User: The target is a STAS/SEC14 domain-containing protein from Adhaeribacter.

Target sequence: MITSLSTTVSLIKRTYIEIDYNAEAEWLYINWKGNITDEMGMVGCEDILLALHKYPVKKIINDNQHVHGRWAEGINNWLIHSWFPRFLGAGCFFMAWVQSPCPESQTSLEQALKYEIPNITILVFDDIETASAWLKEV

Starting nanobody, numbered sequentially along its chain: EVQLVESGGGLVQPGGSLRLSCVGSGRFLRRYIMGWYRQAPGQEPEFLARILGPNVLKYADSVKGRFTISRDLAKSTVYLQMDYLKPEDTAVYYCNADLGRRDGHAWGQGTQVTVSS

Folding the sequences together gives this model.
């Protein structure tokens, strides 16, 4: 077996979010799973900031392929006014958002991103391969 | 379904300017990497400019300093400002959306630009 997995470090592992550091690519990989409540969303987003503090990188992959249902819109104001400013302050500027195939989850994404978020570039993708290609190009 | 419609082409004298527009169907240009290409008769398509994000722009060397790509998310529109036009800029100009490896590229119908002395 190839040992290329040695370039990936597991940082946080919860039932609803896993965060890995990819040393070769110099980005975080974030894998959300299941139906995400407001509390899970806030805790997971704080975990991302902790990971960025430990492994400062400019780029992340925000993988929602395993997310189901609508995730609650109750945290969007907190994301815009509290979390994203701190995300930028941690030195991260690029987010590849790999959207869920679930239409309800896509609706939640649309609502979350209808406002501009200054100084952070977020693009939406349907798969990891295209998201990764974009992150390597920027 | 992504549809792209270019406009703004026409006849212009050397040294003149044109602004091309590309209006896309689709709610988020954030889903697409957008660019401009051109093709003169008997030539292969030539890459001109590509927008990868608000502050991430790429240009072909042949047009750098003369052409500027930009976008207006509210209008679902990508622009190509072309200044100091030369006869060799005469071509059909195409807008492109890169939808990724799985879905490929979407192209507009093209708009003719003719630079004639």
């Amino acid at each position: 077996m190839i040992t290329s997995l040695s370039t990936t470090v597991s940082l946080i592992k919860r039932t609803y979010i896993e965060i890995d550091y990819n040393a070769e690519a110099e980005w975080l990989y974030i894998n959300w799973k299941g139906n995400i409540t407001d509390e899970m969303g806030m805790v997971g987003c704080e975990d991302i900031l902790l990971a960025l503090h430990k492994y400062p990188v400019k780029k992340i992959i925000n993988d929602n392929q395993h997310v189901h249902g609508r995730w609650a819109e109750g945290i969007n104001n907190w994301l815009i006014h509290s979390w994203f400013p701190r995300f930028l302050g941690a030195g991260c500027f690029f987010m590849a958002w790999v959207q869920s195939p679930c239409p309800e989850s896509q609706t939640s994404l649309e609502q979350a991103l209808k406002y501009e978020i200054p100084n952070i570039t977020i693009l939406v993708f349907d798969d990891i391969e295209t998201a990764s290609a974009w992150l390597k190009e920027v | 379904e992504v549809q792209l419609v270019e406009s703004g082409g026409g006849l212009v004298q050397p040294g003149g300017s044109l602004r091309l527009s590309c209006v896309g169907s689709g709610r988020f240009l954030r889903r697409y990497i957008m660019g401009w290409y051109r093709q003169a008769p008997g030539q292969e398509p030539e890459f001109l400019a590509r927008i990868l994000g608000p502050n991430v722009l790429k240009y072909a060397d042949s047009v750098k300093g003369r052409f500027t790509i930009s976008r207006d998310l509210a209008k679902s529109t990508v622009y190509l400002q072309m200044d100091y036009l030369k006869p060799e800029d005469t071509a059909v100009y195409y807008c492109n959306a890169d939808l990724g490896r799985r879905d490929g590229h979407a192209w507009g119908q093209g708009t003719q630009v003719t630079v004639s002395s």

Reply: All structures and effects on binding here are computed predictions, not measurements.

User: What does R31N/L52R do to the nanobody?

Reply: It gives a predicted loss, so the starting design remains the current lead. Originally, R31 in CDR1 touches target V124 and forms a salt bridge with target D126, while L52 in CDR2 rests against target W134 and E137. The variant cannot be placed reliably, leaving the cause unclear.

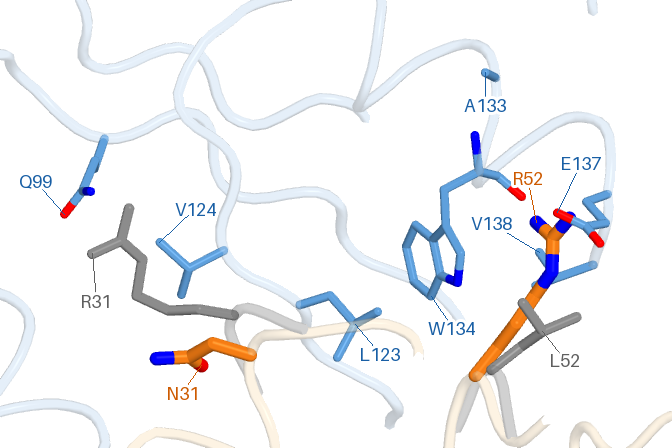
R31N/L52R overlaid on the earlier pose near target V124, W134 and E137, with old side chains gray, new ones orange and target residues blue. Here and below, any dashes link polar atoms that lie close in one sampled model; a bond that most other predictions lack is treated as absent in the text.

User: What about F28M/R50H?

Reply: Predicted affinity falls sharply. F28 in CDR1 lies against target E110, and R50 in CDR2 pairs with target E137. Shorter, mostly neutral histidine may lose that pairing, but no dependable pose shows either new side chain's contacts.

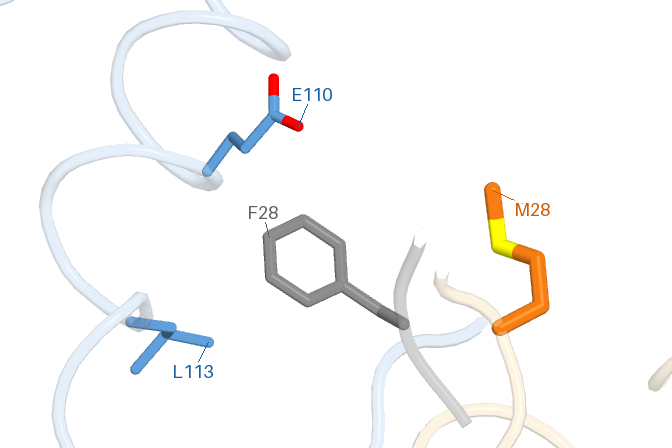
F28M superimposed on the earlier pose beside target E110 and L113.

User: And R31N/D103S?

Reply: The modelled interface improves, making this the current lead. N31 gives up the salt bridge but touches target L113 and hydrogen-bonds to the target strand's backbone at I122 and V124. In CDR3, S103 hydrogen-bonds to target D126, where D103 puts two negative charges together. Strand pairing and reduced repulsion could both contribute.

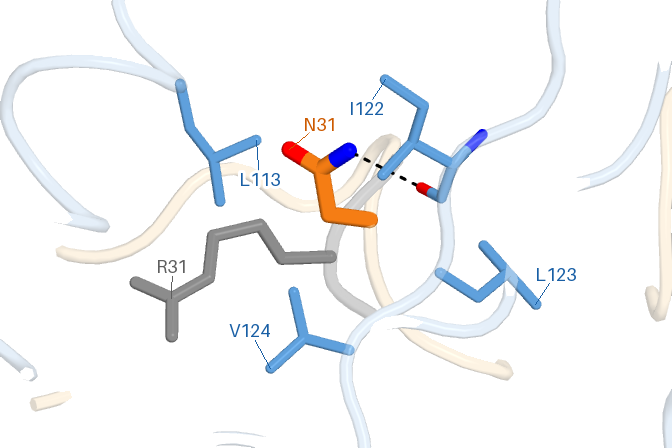
R31N near target L113, I122 and V124, with the old binder overlaid on the new pose.

User: How does L52G/R101L fare?

Reply: It is strongly disfavored by the calculation, with no reliable pose. Glycine removes the side chain that meets target W134 and E137. R101 in CDR3 makes backbone hydrogen bonds with target D126 and D127, and leucine may suit that acidic loop poorly.

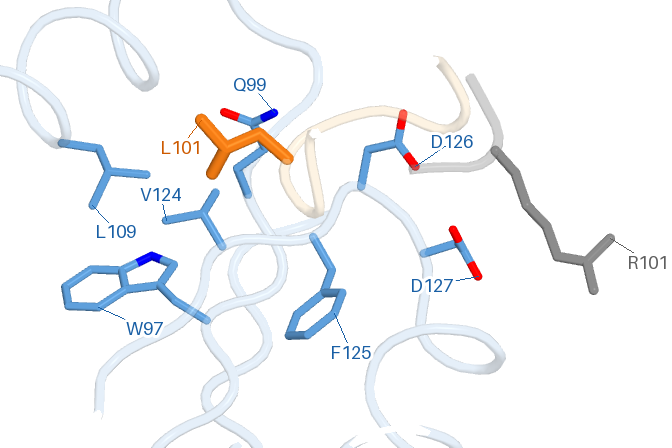
R101L placed on the earlier pose near target F125, D126 and D127.

User: What happens with L52F/S103R?

Reply: The modelled interface deteriorates. F52 still touches target W134 but loses its backbone hydrogen bond there and its contact with target E137. R103 gains a salt bridge to target D126, while binder R27 loses one to target E110. Either bulkier replacement might disturb the fit.

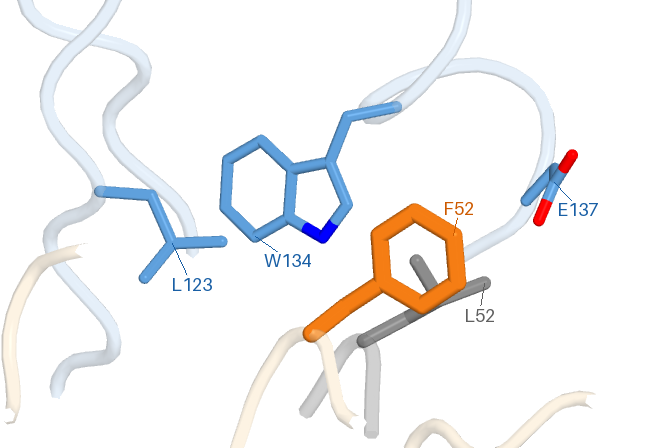
L52F beside target L123, W134 and E137.

User: And N31W/R102Y?

Reply: This variant is inferior by the score. W31 keeps the backbone pairing with target V124 but trades the hydrogen bond to target I122 for packing. Y102 in CDR3 stays against target D126 but loses a hydrogen bond to its backbone. The aromatic rings apparently cannot compensate for these polar contacts.

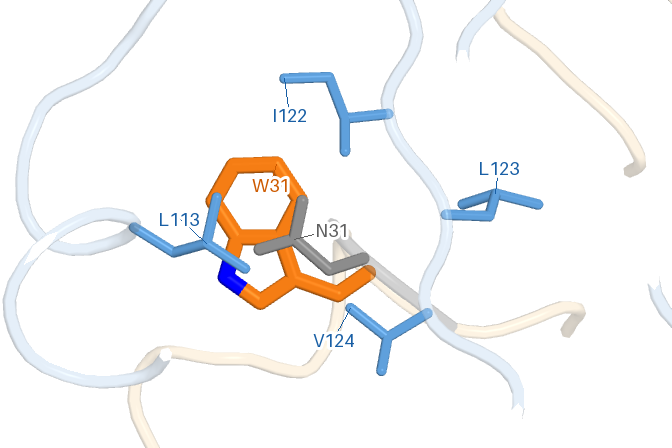
N31W among target L113, I122 and V124.

User: What does F28Y/R30S change?

Reply: Predicted affinity is about level, and the current lead stays. Y28 hydrogen-bonds to the backbone of target Q106 and reaches target L109 and V124. S30 in CDR1 gives up arginine's contacts with target L113 and E116, so the effects may cancel.

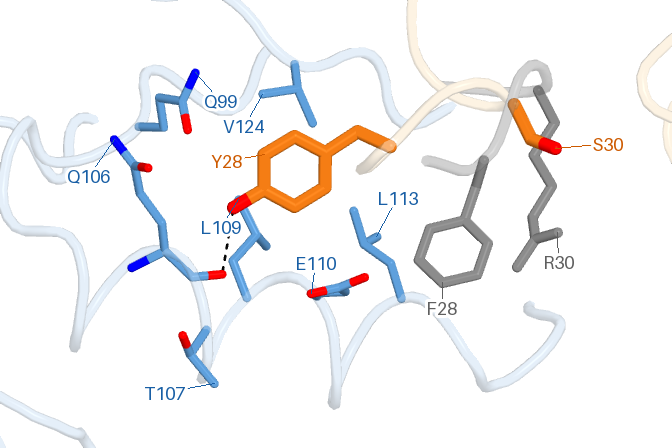
F28Y/R30S near target Q106, L109, E110 and V124.

User: What about S103K alone?

Reply: It brings a large predicted loss. Serine hydrogen-bonds to target D126, whereas the lysine variant finds no convincing placement. Opposite charge is evidently insufficient here, perhaps because a long side chain fits poorly.

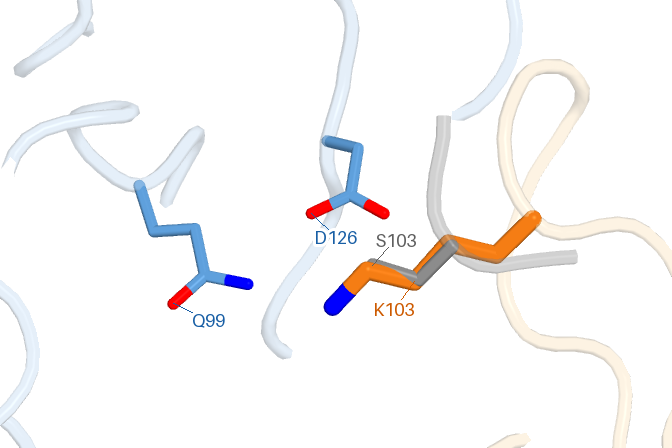
S103K beside target Q99 and D126.

User: And V56T/S103G?

Reply: The calculation finds little difference, so neither is kept. T56 in CDR2 touches target V138 just as the similarly shaped valine does. G103 loses the hydrogen bonds to target D126, suggesting that being small and uncharged may matter more here than those bonds.

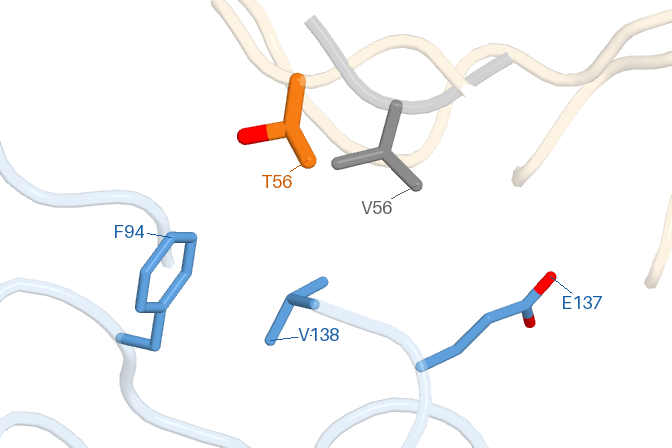
V56T near target F94, E137 and V138.

User: How does R27Q/L52V compare?

Reply: It is far inferior by the score, and its pose is uncertain. Glutamine lacks the charge that pairs R27 in CDR1 with target E110, and valine may be too short to meet target W134 as leucine does. Either could be responsible.

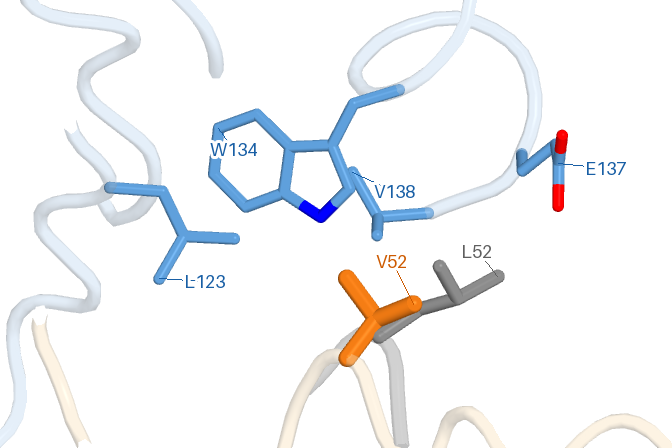
L52V overlaid on the earlier pose near target W134 and E137.

User: What comes of F28Y/R30G?

Reply: Predicted affinity hardly moves, leaving the current lead in place. Contacts from these positions to target E110 and L113 fade: Y28 only grazes target E116, and G30 brushes target I122 and L123. The contacts do not explain why this is tolerated.

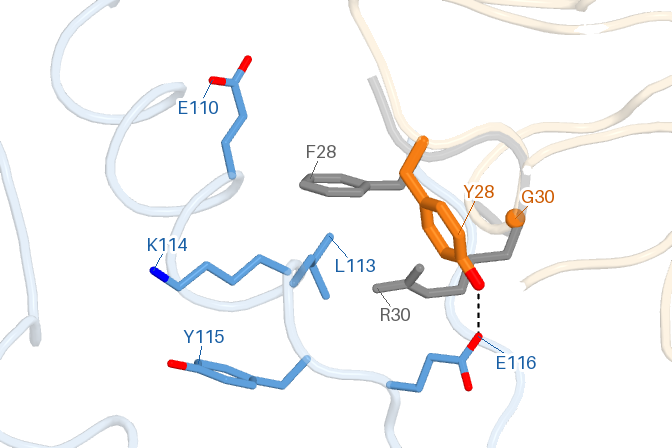
F28Y/R30G beside target E110, L113 and E116.

User: And F28Y/R102M?

Reply: Predicted affinity falls. Y28 again hydrogen-bonds to target Q106, but M102 abandons arginine's bonds and packing with target D126 and only skims target D127. Since the earlier F28Y variants are neutral, R102M is the likelier cause.

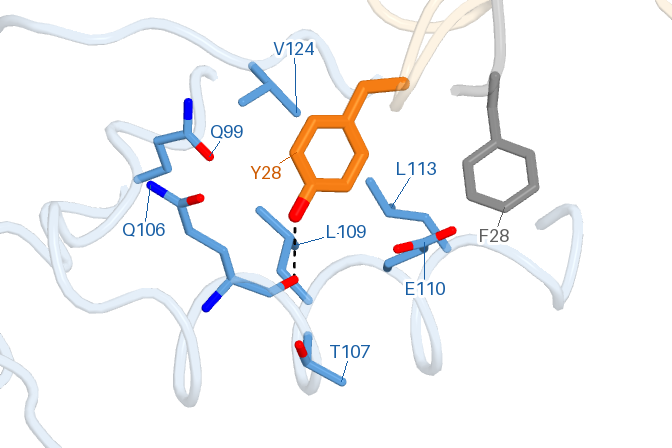
F28Y near target Q106, L109, E110 and L113.

User: What does L29F do?

Reply: It produces a large predicted gain and becomes the current lead. Neither leucine nor phenylalanine at this CDR1 position contacts the target consistently. However, binder R27 now reaches target Q106, and binder F28 and N31 pack against target V124. The larger ring may shape the loop so that its neighbors fit better.

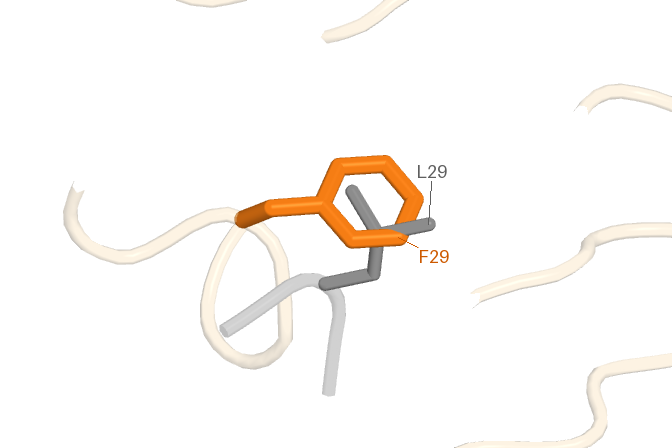
L29F, with no target residue close enough to draw.

User: How about I33L/G53S?

Reply: The calculation favors it, and both replacements carry forward. L33 in CDR1 keeps isoleucine's contacts with target F125 and W134 and adds target L123, plausibly filling this hydrophobic patch better. S53 in CDR2 settles against target T121, which glycine hardly reaches. Binder L99 also gains a backbone pairing with target D126, though binder V56 leaves target V138.

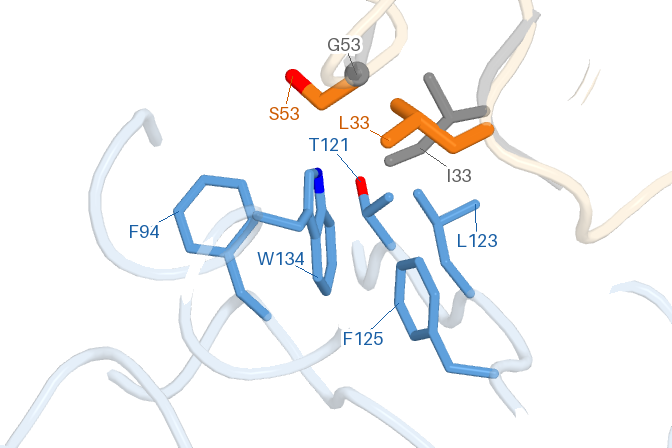
I33L/G53S beside target T121, L123, F125 and W134.

User: And F28I/R30S?

Reply: The result is a predicted loss. F28 spans target Q106, L109, E110, L113 and V124, whereas the smaller I28 keeps only E110 and L113. S30 loses the salt bridge that R30 now makes with target E116, and binder R27 loses its bridge to target E110. Reduced packing and charge pairing may both matter.

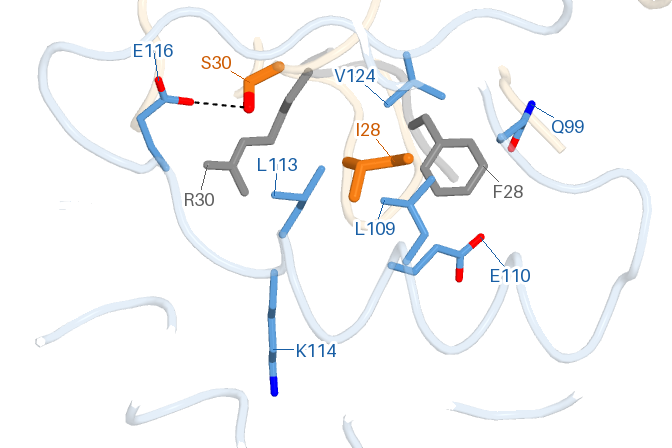
F28I/R30S near target E110, L113 and E116.

User: What about F28Y/Y32R?

Reply: Predicted affinity rises, and this becomes the current lead. Y28 preserves the ring's broad packing and adds a hydrogen bond to the backbone of target Q106. R32 in CDR1, like the tyrosine before it, only brushes target L123 and V124, and now also target Q99. Binder R101 loses a salt bridge to target E129. Earlier F28Y variants bring no gain, so tyrosine alone cannot take the credit.

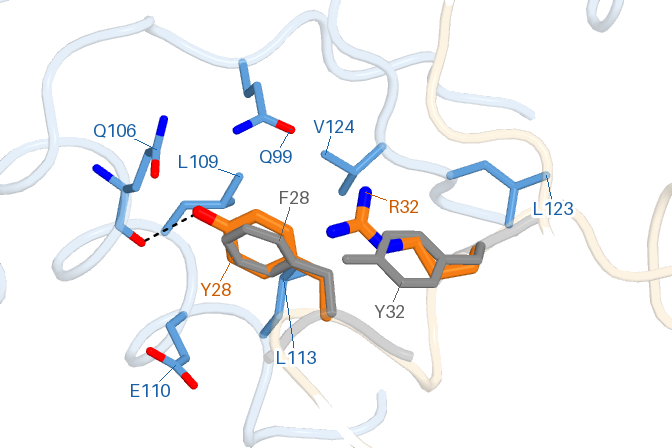
F28Y/Y32R among target Q99, Q106, L113 and V124.

User: How does G100S/R102K fare?

Reply: The modelled interface deteriorates greatly. S100 in CDR3 packs against target D126 and hydrogen-bonds to target D127, both of which glycine only skims. K102 leaves target D126 for a salt bridge with target E129, and binder R101 loses its backbone bonds to target D126 and D127. The new contacts seem to cost the loop its original alignment.

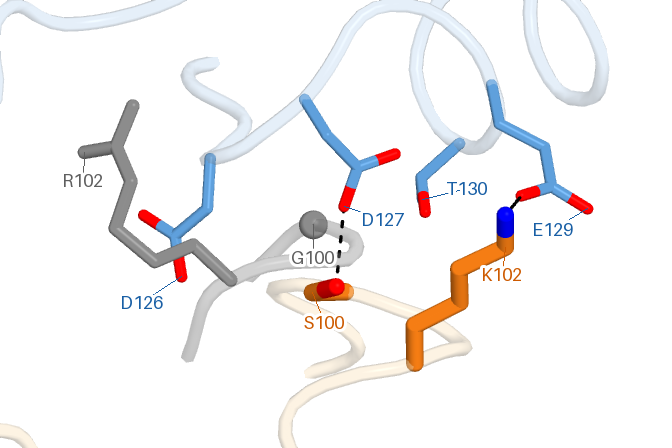
G100S/R102K near target D126, D127 and E129, with the old binder overlaid on the new pose.

User: Which design is best overall?

Reply: The variant carrying F28Y/L29F/R31N/Y32R/I33L/G53S/D103S is far superior to the start by the score, with a confidently predicted interface.

Its sequence: EVQLVESGGGLVQPGGSLRLSCVGSGRYFRNRLMGWYRQAPGQEPEFLARILSPNVLKYADSVKGRFTISRDLAKSTVYLQMDYLKPEDTAVYYCNADLGRRSGHAWGQGTQVTVSS

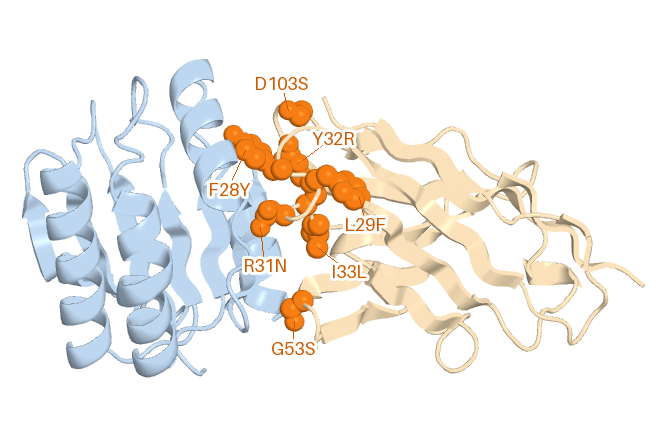
The final complex, with the target pale blue, the binder pale orange and side chains that differ from the start as orange spheres.

User: What does this target want from a binder?

Reply: In CDR1, the predictions favor positive R27 beside target E110, an aromatic ring at 28 against the target helix from Q106 to L113, and polar N31 bonding to the target strand at I122 and V124. Phenylalanine at 29, the only gain isolated to one replacement, appears to help indirectly.

They also favor leucine at binder 33 and 52 over target L123, F125 and W134, with small S53 against target T121. In CDR3, binder L99, R101, R102 and S103 hold target D126 largely through backbone hydrogen bonds, with arginine preferred at 102 and a small, uncharged residue at 103.

The calculation disfavors long, positive side chains at binder 103. Every variant replacing binder L52 or R102 also loses, though always alongside another replacement. A new salt bridge is no assurance of a predicted gain when existing packing or backbone bonds are lost.